Interviewer: The starting design is an antibody Fv against an HMA domain-containing protein from Arenimonas.

The target sequence is: MEYEVNIAGVAADLGAINEALCAADPAAVADLDPFSPVLRVSAAVTTGELLGLLHETGCEVAPHAVRTRPSTCCGGCGG

The starting design is: VH: EVQLVQSGAEVKKPGSSVKVSCKASGGTLSGHVVSWVRQAPGQGLEWMGGIYPSRDDTNYAQKFQGRVTITADESTSTAYMELSSLRSEDTAVYYCARISRGEDLVTDSWGQGTLVTVSS VL: NFMLTQPHSVSESPGKTVTISCTRSSGNIGDMWNYWYQQRPGSAPTTVIYRNSNRFSGVPDRFSGSIDSSSNSASLTISGLKTEDEADYYCQSNDISTRGEVFGGGTKLTVL

Backbone model:
Amino acid sequence: MEYEVNIAGVAADLGAINEALCAADPAAVADLDPFSPVLRVSAAVTTGELLGLLHETGCEVAPHAVRTRPSTCCGGCGG
Amino acid sequence: EVQLVQSGAEVKKPGSSVKVSCKASGGTLSGHVVSWVRQAPGQGLEWMGGIYPSRDDTNYAQKFQGRVTITADESTSTAYMELSSLRSEDTAVYYCARISRGEDLVTDSWGQGTLVTVSS
Amino acid sequence: NFMLTQPHSVSESPGKTVTISCTRSSGNIGDMWNYWYQQRPGSAPTTVIYRNSNRFSGVPDRFSGSIDSSSNSASLTISGLKTEDEADYYCQSNDISTRGEVFGGGTKLTVL
């Protein structure tokens, strides 16, 4: 699953978030978009599980801050 | 404190290209976004695109897609914006700006601007 | 995809307070960060407010930013107006779908 999480207005500890995600999905990765306050998450978890994991790390986003992305998004993601 | 120093004013003919440089002095582009914004005479600010040099990640406004190329050289702390197929409407002051990445996402420096005049 | 609308001009006397509005056309003003920039004639923009209400380094505390969800707007408020505050002011936010920056049209502040 590919997610975009709007973290405007909340704290986000990227290290803690990646640790929590890796515990649930060893192939998971989260990274901050360089152009906007959006966290990009690739993980085999549901939206509810993602919210729970984010909240565990102190990243207190509302459910509506999480969007699922179409399965193929190429191009501008170089890293 | 970082300063962004841009290249000098240019006069160009329609159909040609311009390449504006933006050098960070007293700081780095590593871990930052360089954004390019232009301002036509008497008009407001218009976003053109940006680059995150650490990952060579570029993003262009749809209006300029296909005409703008934004690049950076981290070893010289310099970003570049090239605009091709110039028209008279492209006459503007071109600014670079440095945006901190991470939680702040704040524009912490603006270049002095580069006037590009497109006339026949 | 959205627009930010500002009044074209505002004016007020020295010592008074002015508020410049920035209305978001679609989506919610609180869904993304809002920023304010000052541009004096002939000069580059400088950052005034970031993340809705934080003053940039060196900005006097008489400048403040806020958002209001009921009017779907951000506001820049300048109290104790000084003649040096005469400038153009721009709001800015980000479009999550394009990852791009969106600027308001700008407001010319005249201090009379």

How does the antibody sit?

Designer: All the structures and outcomes here are computational estimates, with nothing measured. HC and LC mark the antibody's heavy and light chains, each numbered sequentially.

The antibody surrounds the target loop from Asp33 to Pro37. HC Val33, Tyr52 and Arg101 lie against target Pro34, while HC Val33, HC Asn59 and LC Arg99 meet target Phe35. HC Leu105, LC Met32 and LC Trp33 cover target Pro37. Salt bridges join HC Arg55 to target Asp31 and LC Arg99 to target Asp33.

Interviewer: How does the first step, HC D104L, fare?

Designer: It ranks higher and becomes the working design, the baseline for comparison. The aspartate in CDR-H3 has no steady partner, whereas leucine reaches target Ala12 and Leu14. Nearby, HC Leu105 picks up target Leu32. This nonpolar patch probably suits a hydrocarbon better than a charge.

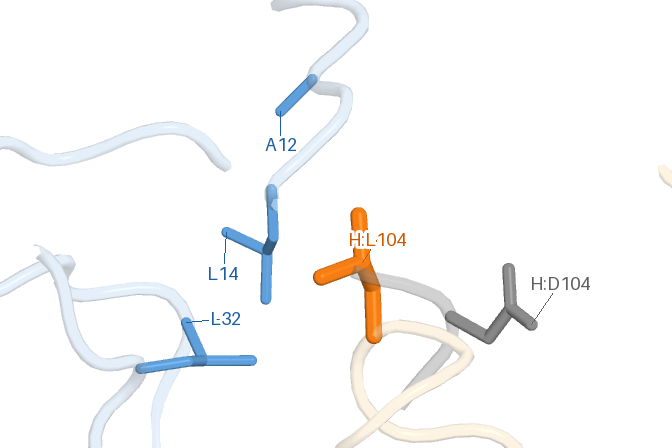
HC D104L is shown with the old binder overlaid on the new pose, the old side chain gray, the new orange, and target Ala12, Leu14 and Leu32 blue. Throughout, dashed lines are the polar contacts of just the one model drawn; a bond that most other predictions lack is treated as absent in the text.

Interviewer: What about HC V33Y?

Designer: It scores far below the working design. This CDR-H1 valine fits against target Pro34 and Phe35. The variant has no reliable pose, so I can only infer that tyrosine is too bulky there.

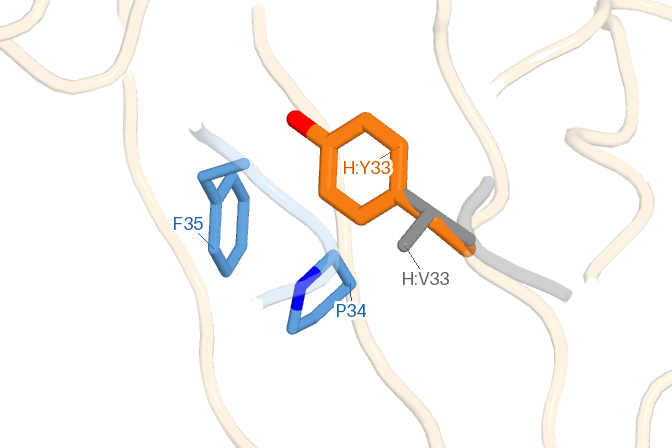
HC V33Y is shown with target Pro34 and Phe35.

Interviewer: And HC N59D?

Designer: That ranks lower and is dropped. The CDR-H2 asparagine rests on target Phe35. Aspartate is similar in size, so a charge beside the ring may be the cost, though the variant's placement is uncertain.

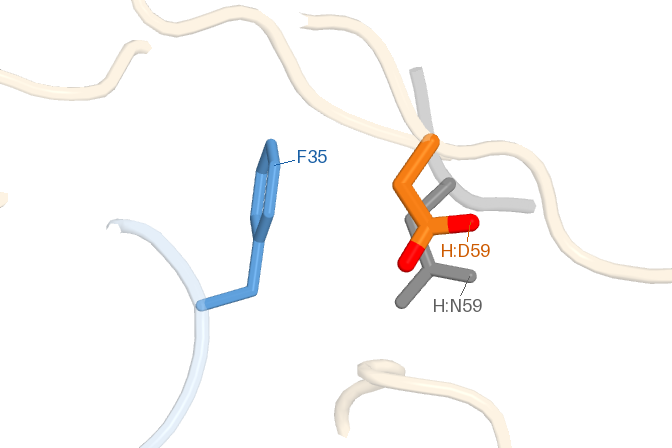
HC N59D appears beside target Phe35.

Interviewer: What happens with HC D57T and HC L104R together?

Designer: The pair underperforms in silico. In the working design, HC Asp57 in CDR-H2 touches target Phe35, and HC Leu104 covers target Ala12 and Leu14. Arginine would return a charge to that nonpolar patch, but the pose is unreliable and neither swap is isolated.

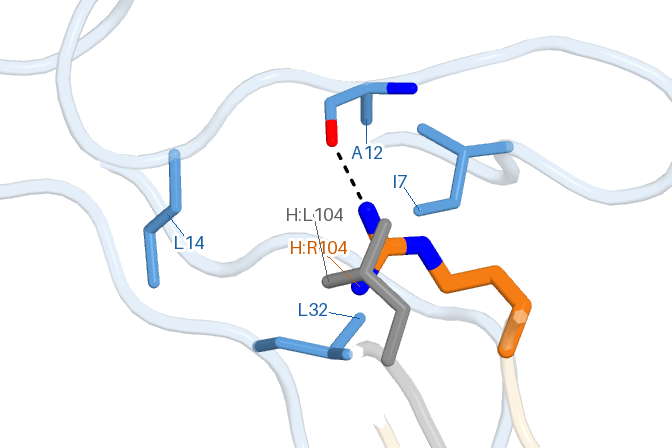
HC L104R is shown with target Ile7, Ala12, Leu14 and Leu32.

Interviewer: How does HC L105F compare?

Designer: It ranks about level, so leucine stays. Leucine here in CDR-H3 contacts target Leu32, Ser36 and Pro37. Phenylalanine adds target Pro34 and Phe35, but HC Val33 loses its contact with that proline. The gain and loss may offset each other.

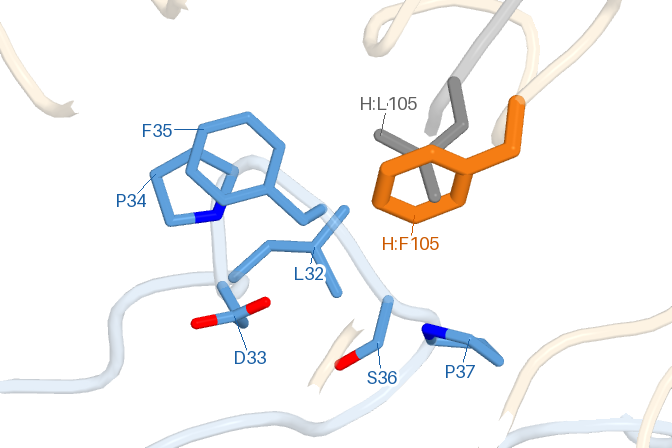
HC L105F appears with target Leu32 through Pro37.

Interviewer: What about HC Y52N with LC R99Y?

Designer: Together they rank far lower. The swaps remove the CDR-H2 ring lying on target Pro34 and the CDR-L3 charge paired with target Asp33. Either loss could matter, and there is no dependable structure to show what replaces them.

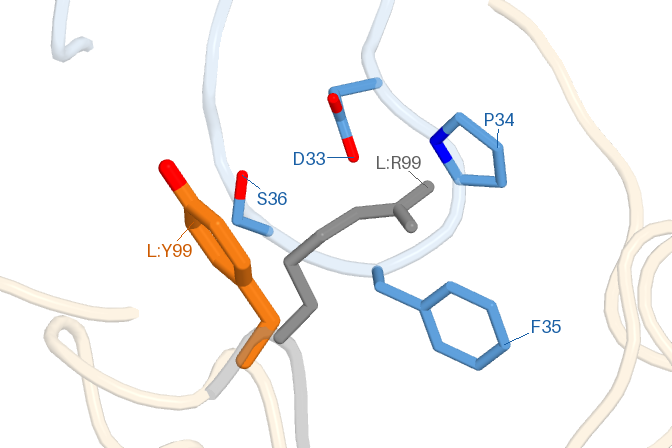
LC R99Y is shown with target Asp33 through Ser36.

Interviewer: And HC V33I with LC W33Y?

Designer: That combination scores below the working design. Isoleucine adds bulk where valine meets target Pro34 and Phe35. Tyrosine shrinks the CDR-L1 ring system spanning target Ile7, Ala8 and Pro37. With the pose unresolved, crowding and lost coverage are both plausible.

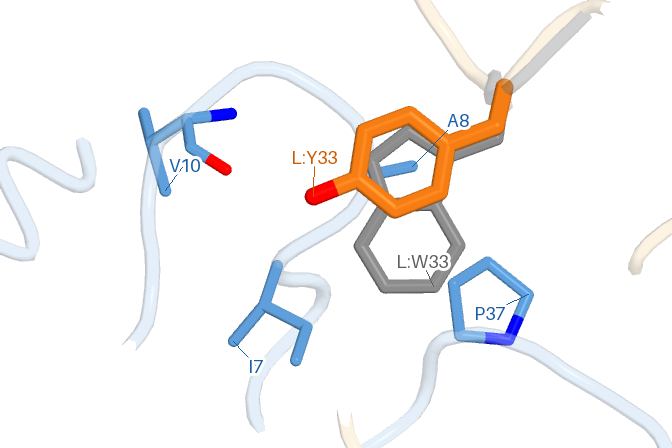
LC W33Y is overlaid on the earlier design's pose, with target Ile7, Ala8, Val10 and Pro37.

Interviewer: What does LC R99M do?

Designer: It ranks lower, so arginine stays. Arginine both pairs with target Asp33 and leans on target Phe35. Methionine is also long and flexible but cannot form a salt bridge. That is a likely explanation, although its own contacts are uncertain.

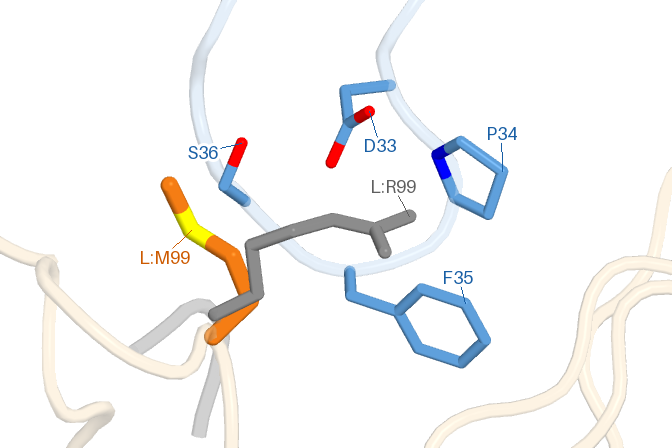
LC R99M appears with target Asp33 through Ser36.

Interviewer: How about HC D57E?

Designer: It outperforms the working design in silico and is carried forward. Glutamate keeps the contact with target Phe35, but approaches the similarly charged target Asp33, while LC Ile96 loses target Val38. These contacts don't explain the gain.

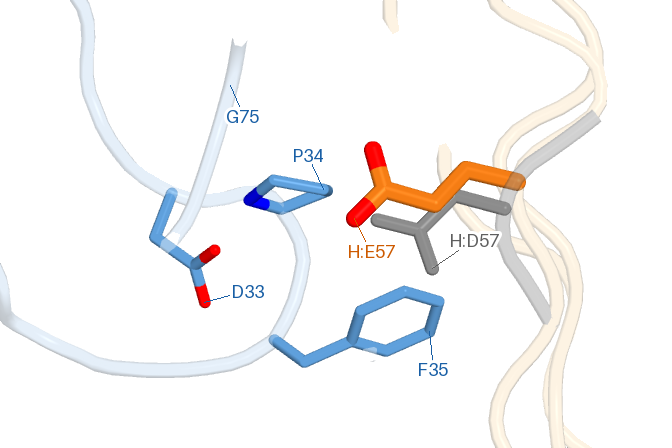
HC D57E is shown with target Asp33, Pro34, Phe35 and Gly75.

Interviewer: Where does LC R99F land?

Designer: It scores far below the working design. Phenylalanine cannot replace arginine's salt bridge to target Asp33, and a rigid ring may also fit poorly beside target Phe35. No trustworthy pose is available to check that reading.

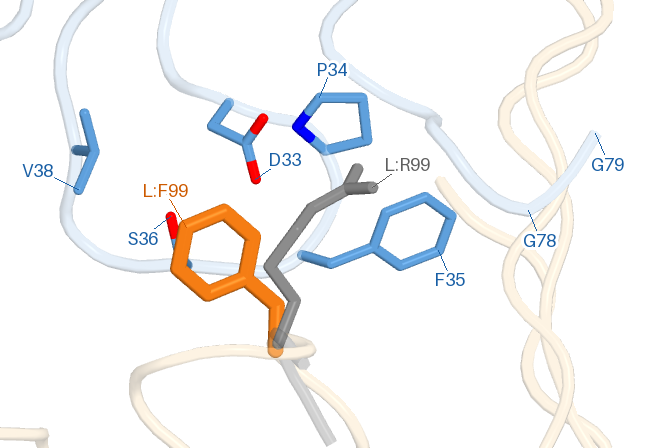
LC R99F appears with target residues including Asp33, Phe35 and Val38.

Interviewer: And HC L105N?

Designer: This swap underperforms in silico. Leucine now lies against target Leu32 and Ser36, whereas asparagine holds no stable contact. Hydrogen bonds to the target backbone appear elsewhere, but HC Glu57 leaves target Phe35, and HC Arg101 loses a salt bridge to target Asp31. Since phenylalanine is tolerated, the position seems to prefer nonpolar side chains.

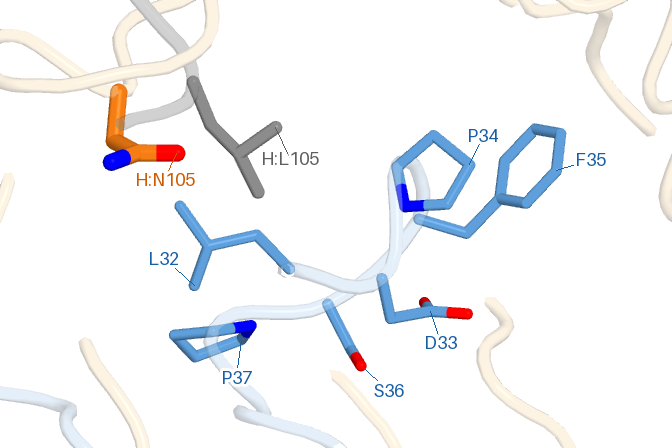
HC L105N is shown with target Leu32 through Pro37.

Interviewer: What comes of LC M32S?

Designer: It ranks far higher and joins the working design. The CDR-L1 methionine presses on target Pro37, while serine only grazes that residue and target Ala8. HC Leu104 and LC Trp33 now both reach target Leu32. LC Asn94 trades its hydrogen bond to the backbone of target Phe35 for contact with target Pro37. The smaller side chain may let its neighbors settle closer.

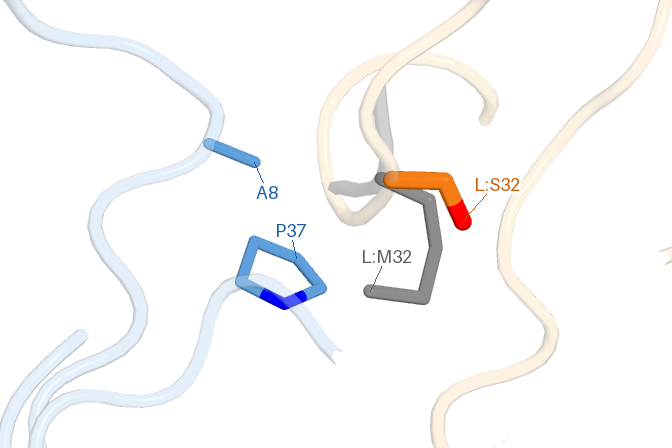
LC M32S appears with target Ala8 and Pro37.

Interviewer: How do LC S32T and LC W33Y fare together?

Designer: They rank far lower, and neither is kept. Threonine, like serine, only brushes the target. Tryptophan covers target Ile7, Ala8, Leu32 and Pro37 and hydrogen-bonds to that alanine's backbone. Tyrosine keeps the alanine and proline, but bonds to the backbone of target Gly9 instead. HC Leu104 also loses target Leu14 and Leu32. The smaller ring is a suspect, though it is never tried alone.

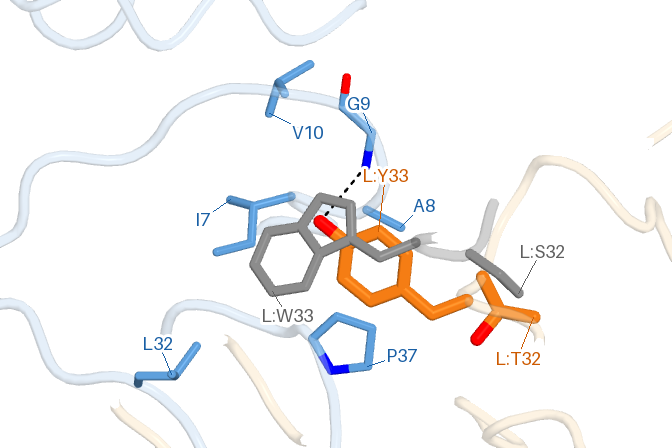
LC S32T and W33Y are shown with target Ile7 through Val10, Leu32 and Pro37.

Interviewer: What about LC D31Y?

Designer: The ranking is essentially unchanged, so aspartate stays. This CDR-L1 position hydrogen-bonds to target Asn6 through its own backbone, with either side chain. Tyrosine adds packing and a hydrogen bond to target His64, without a clear predicted benefit.

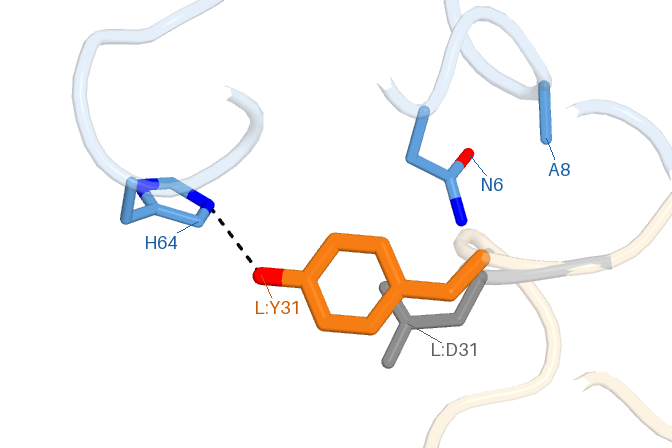
LC D31Y appears with target Asn6, Ala8 and His64.

Interviewer: And the step pairing HC T58V with HC R101V?

Designer: It scores above the working design, and both swaps are kept. HC position 58, in CDR-H2, hardly meets target Phe35 either way. In CDR-H3, valine gives up arginine's salt bridge to target Asp31 and its hydrogen bond to the backbone of target Leu32. It packs against that leucine instead and retains target Pro34. Meanwhile, HC Glu57 gains contact with target Pro34 and a salt bridge to target Arg40. These gains may outweigh the lost bonds, but neither swap can take sole credit.

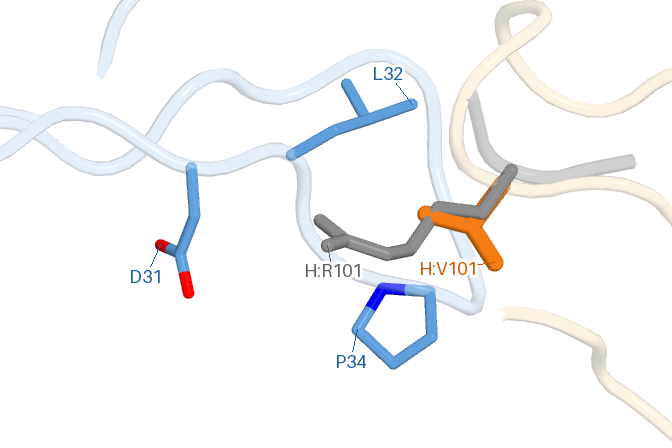
HC R101V is shown with target Asp31, Leu32 and Pro34.

Interviewer: Which design ranks highest overall?

Designer: The one carrying HC D57E, T58V, R101V and D104L with LC M32S. It scores far above the start, and its interface is predicted with confidence.

Its sequence is: VH: EVQLVQSGAEVKKPGSSVKVSCKASGGTLSGHVVSWVRQAPGQGLEWMGGIYPSRDEVNYAQKFQGRVTITADESTSTAYMELSSLRSEDTAVYYCARISVGELLVTDSWGQGTLVTVSS VL: NFMLTQPHSVSESPGKTVTISCTRSSGNIGDSWNYWYQQRPGSAPTTVIYRNSNRFSGVPDRFSGSIDSSSNSASLTISGLKTEDEADYYCQSNDISTRGEVFGGGTKLTVL

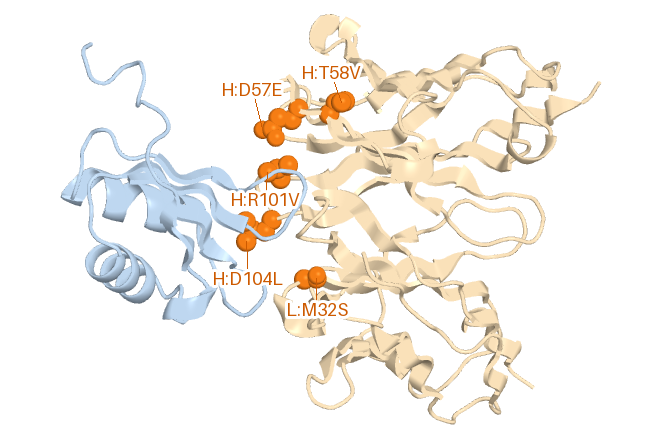
The whole final complex shows the target in pale blue and the binder in pale orange, with side chains that differ from the start as orange spheres.

Interviewer: So what does this target want from a binder?

Designer: The predictions favor nonpolar CDR-H3 side chains over target Ala12, Leu14, Leu32 and Pro34: leucine at HC 104, leucine or phenylalanine at HC 105, and valine at HC 101, at least alongside HC Val58. In CDR-L1, they favor a small serine at LC 32 beside the broad ring of LC Trp33.

Around target Pro34 and Phe35, they favor keeping compact HC Val33, neutral HC Asn59 and, less certainly, aromatic HC Tyr52. Charges border that core, with LC Arg99 pairing with target Asp33, HC Arg55 with target Asp31, and HC Glu57 with target Arg40.

They argue against a large ring at HC 33, aspartate at HC 59 or 104, a small polar residue at HC 105, and uncharged replacements for LC Arg99. Extra contacts from a larger side chain do not by themselves mean stronger predicted binding.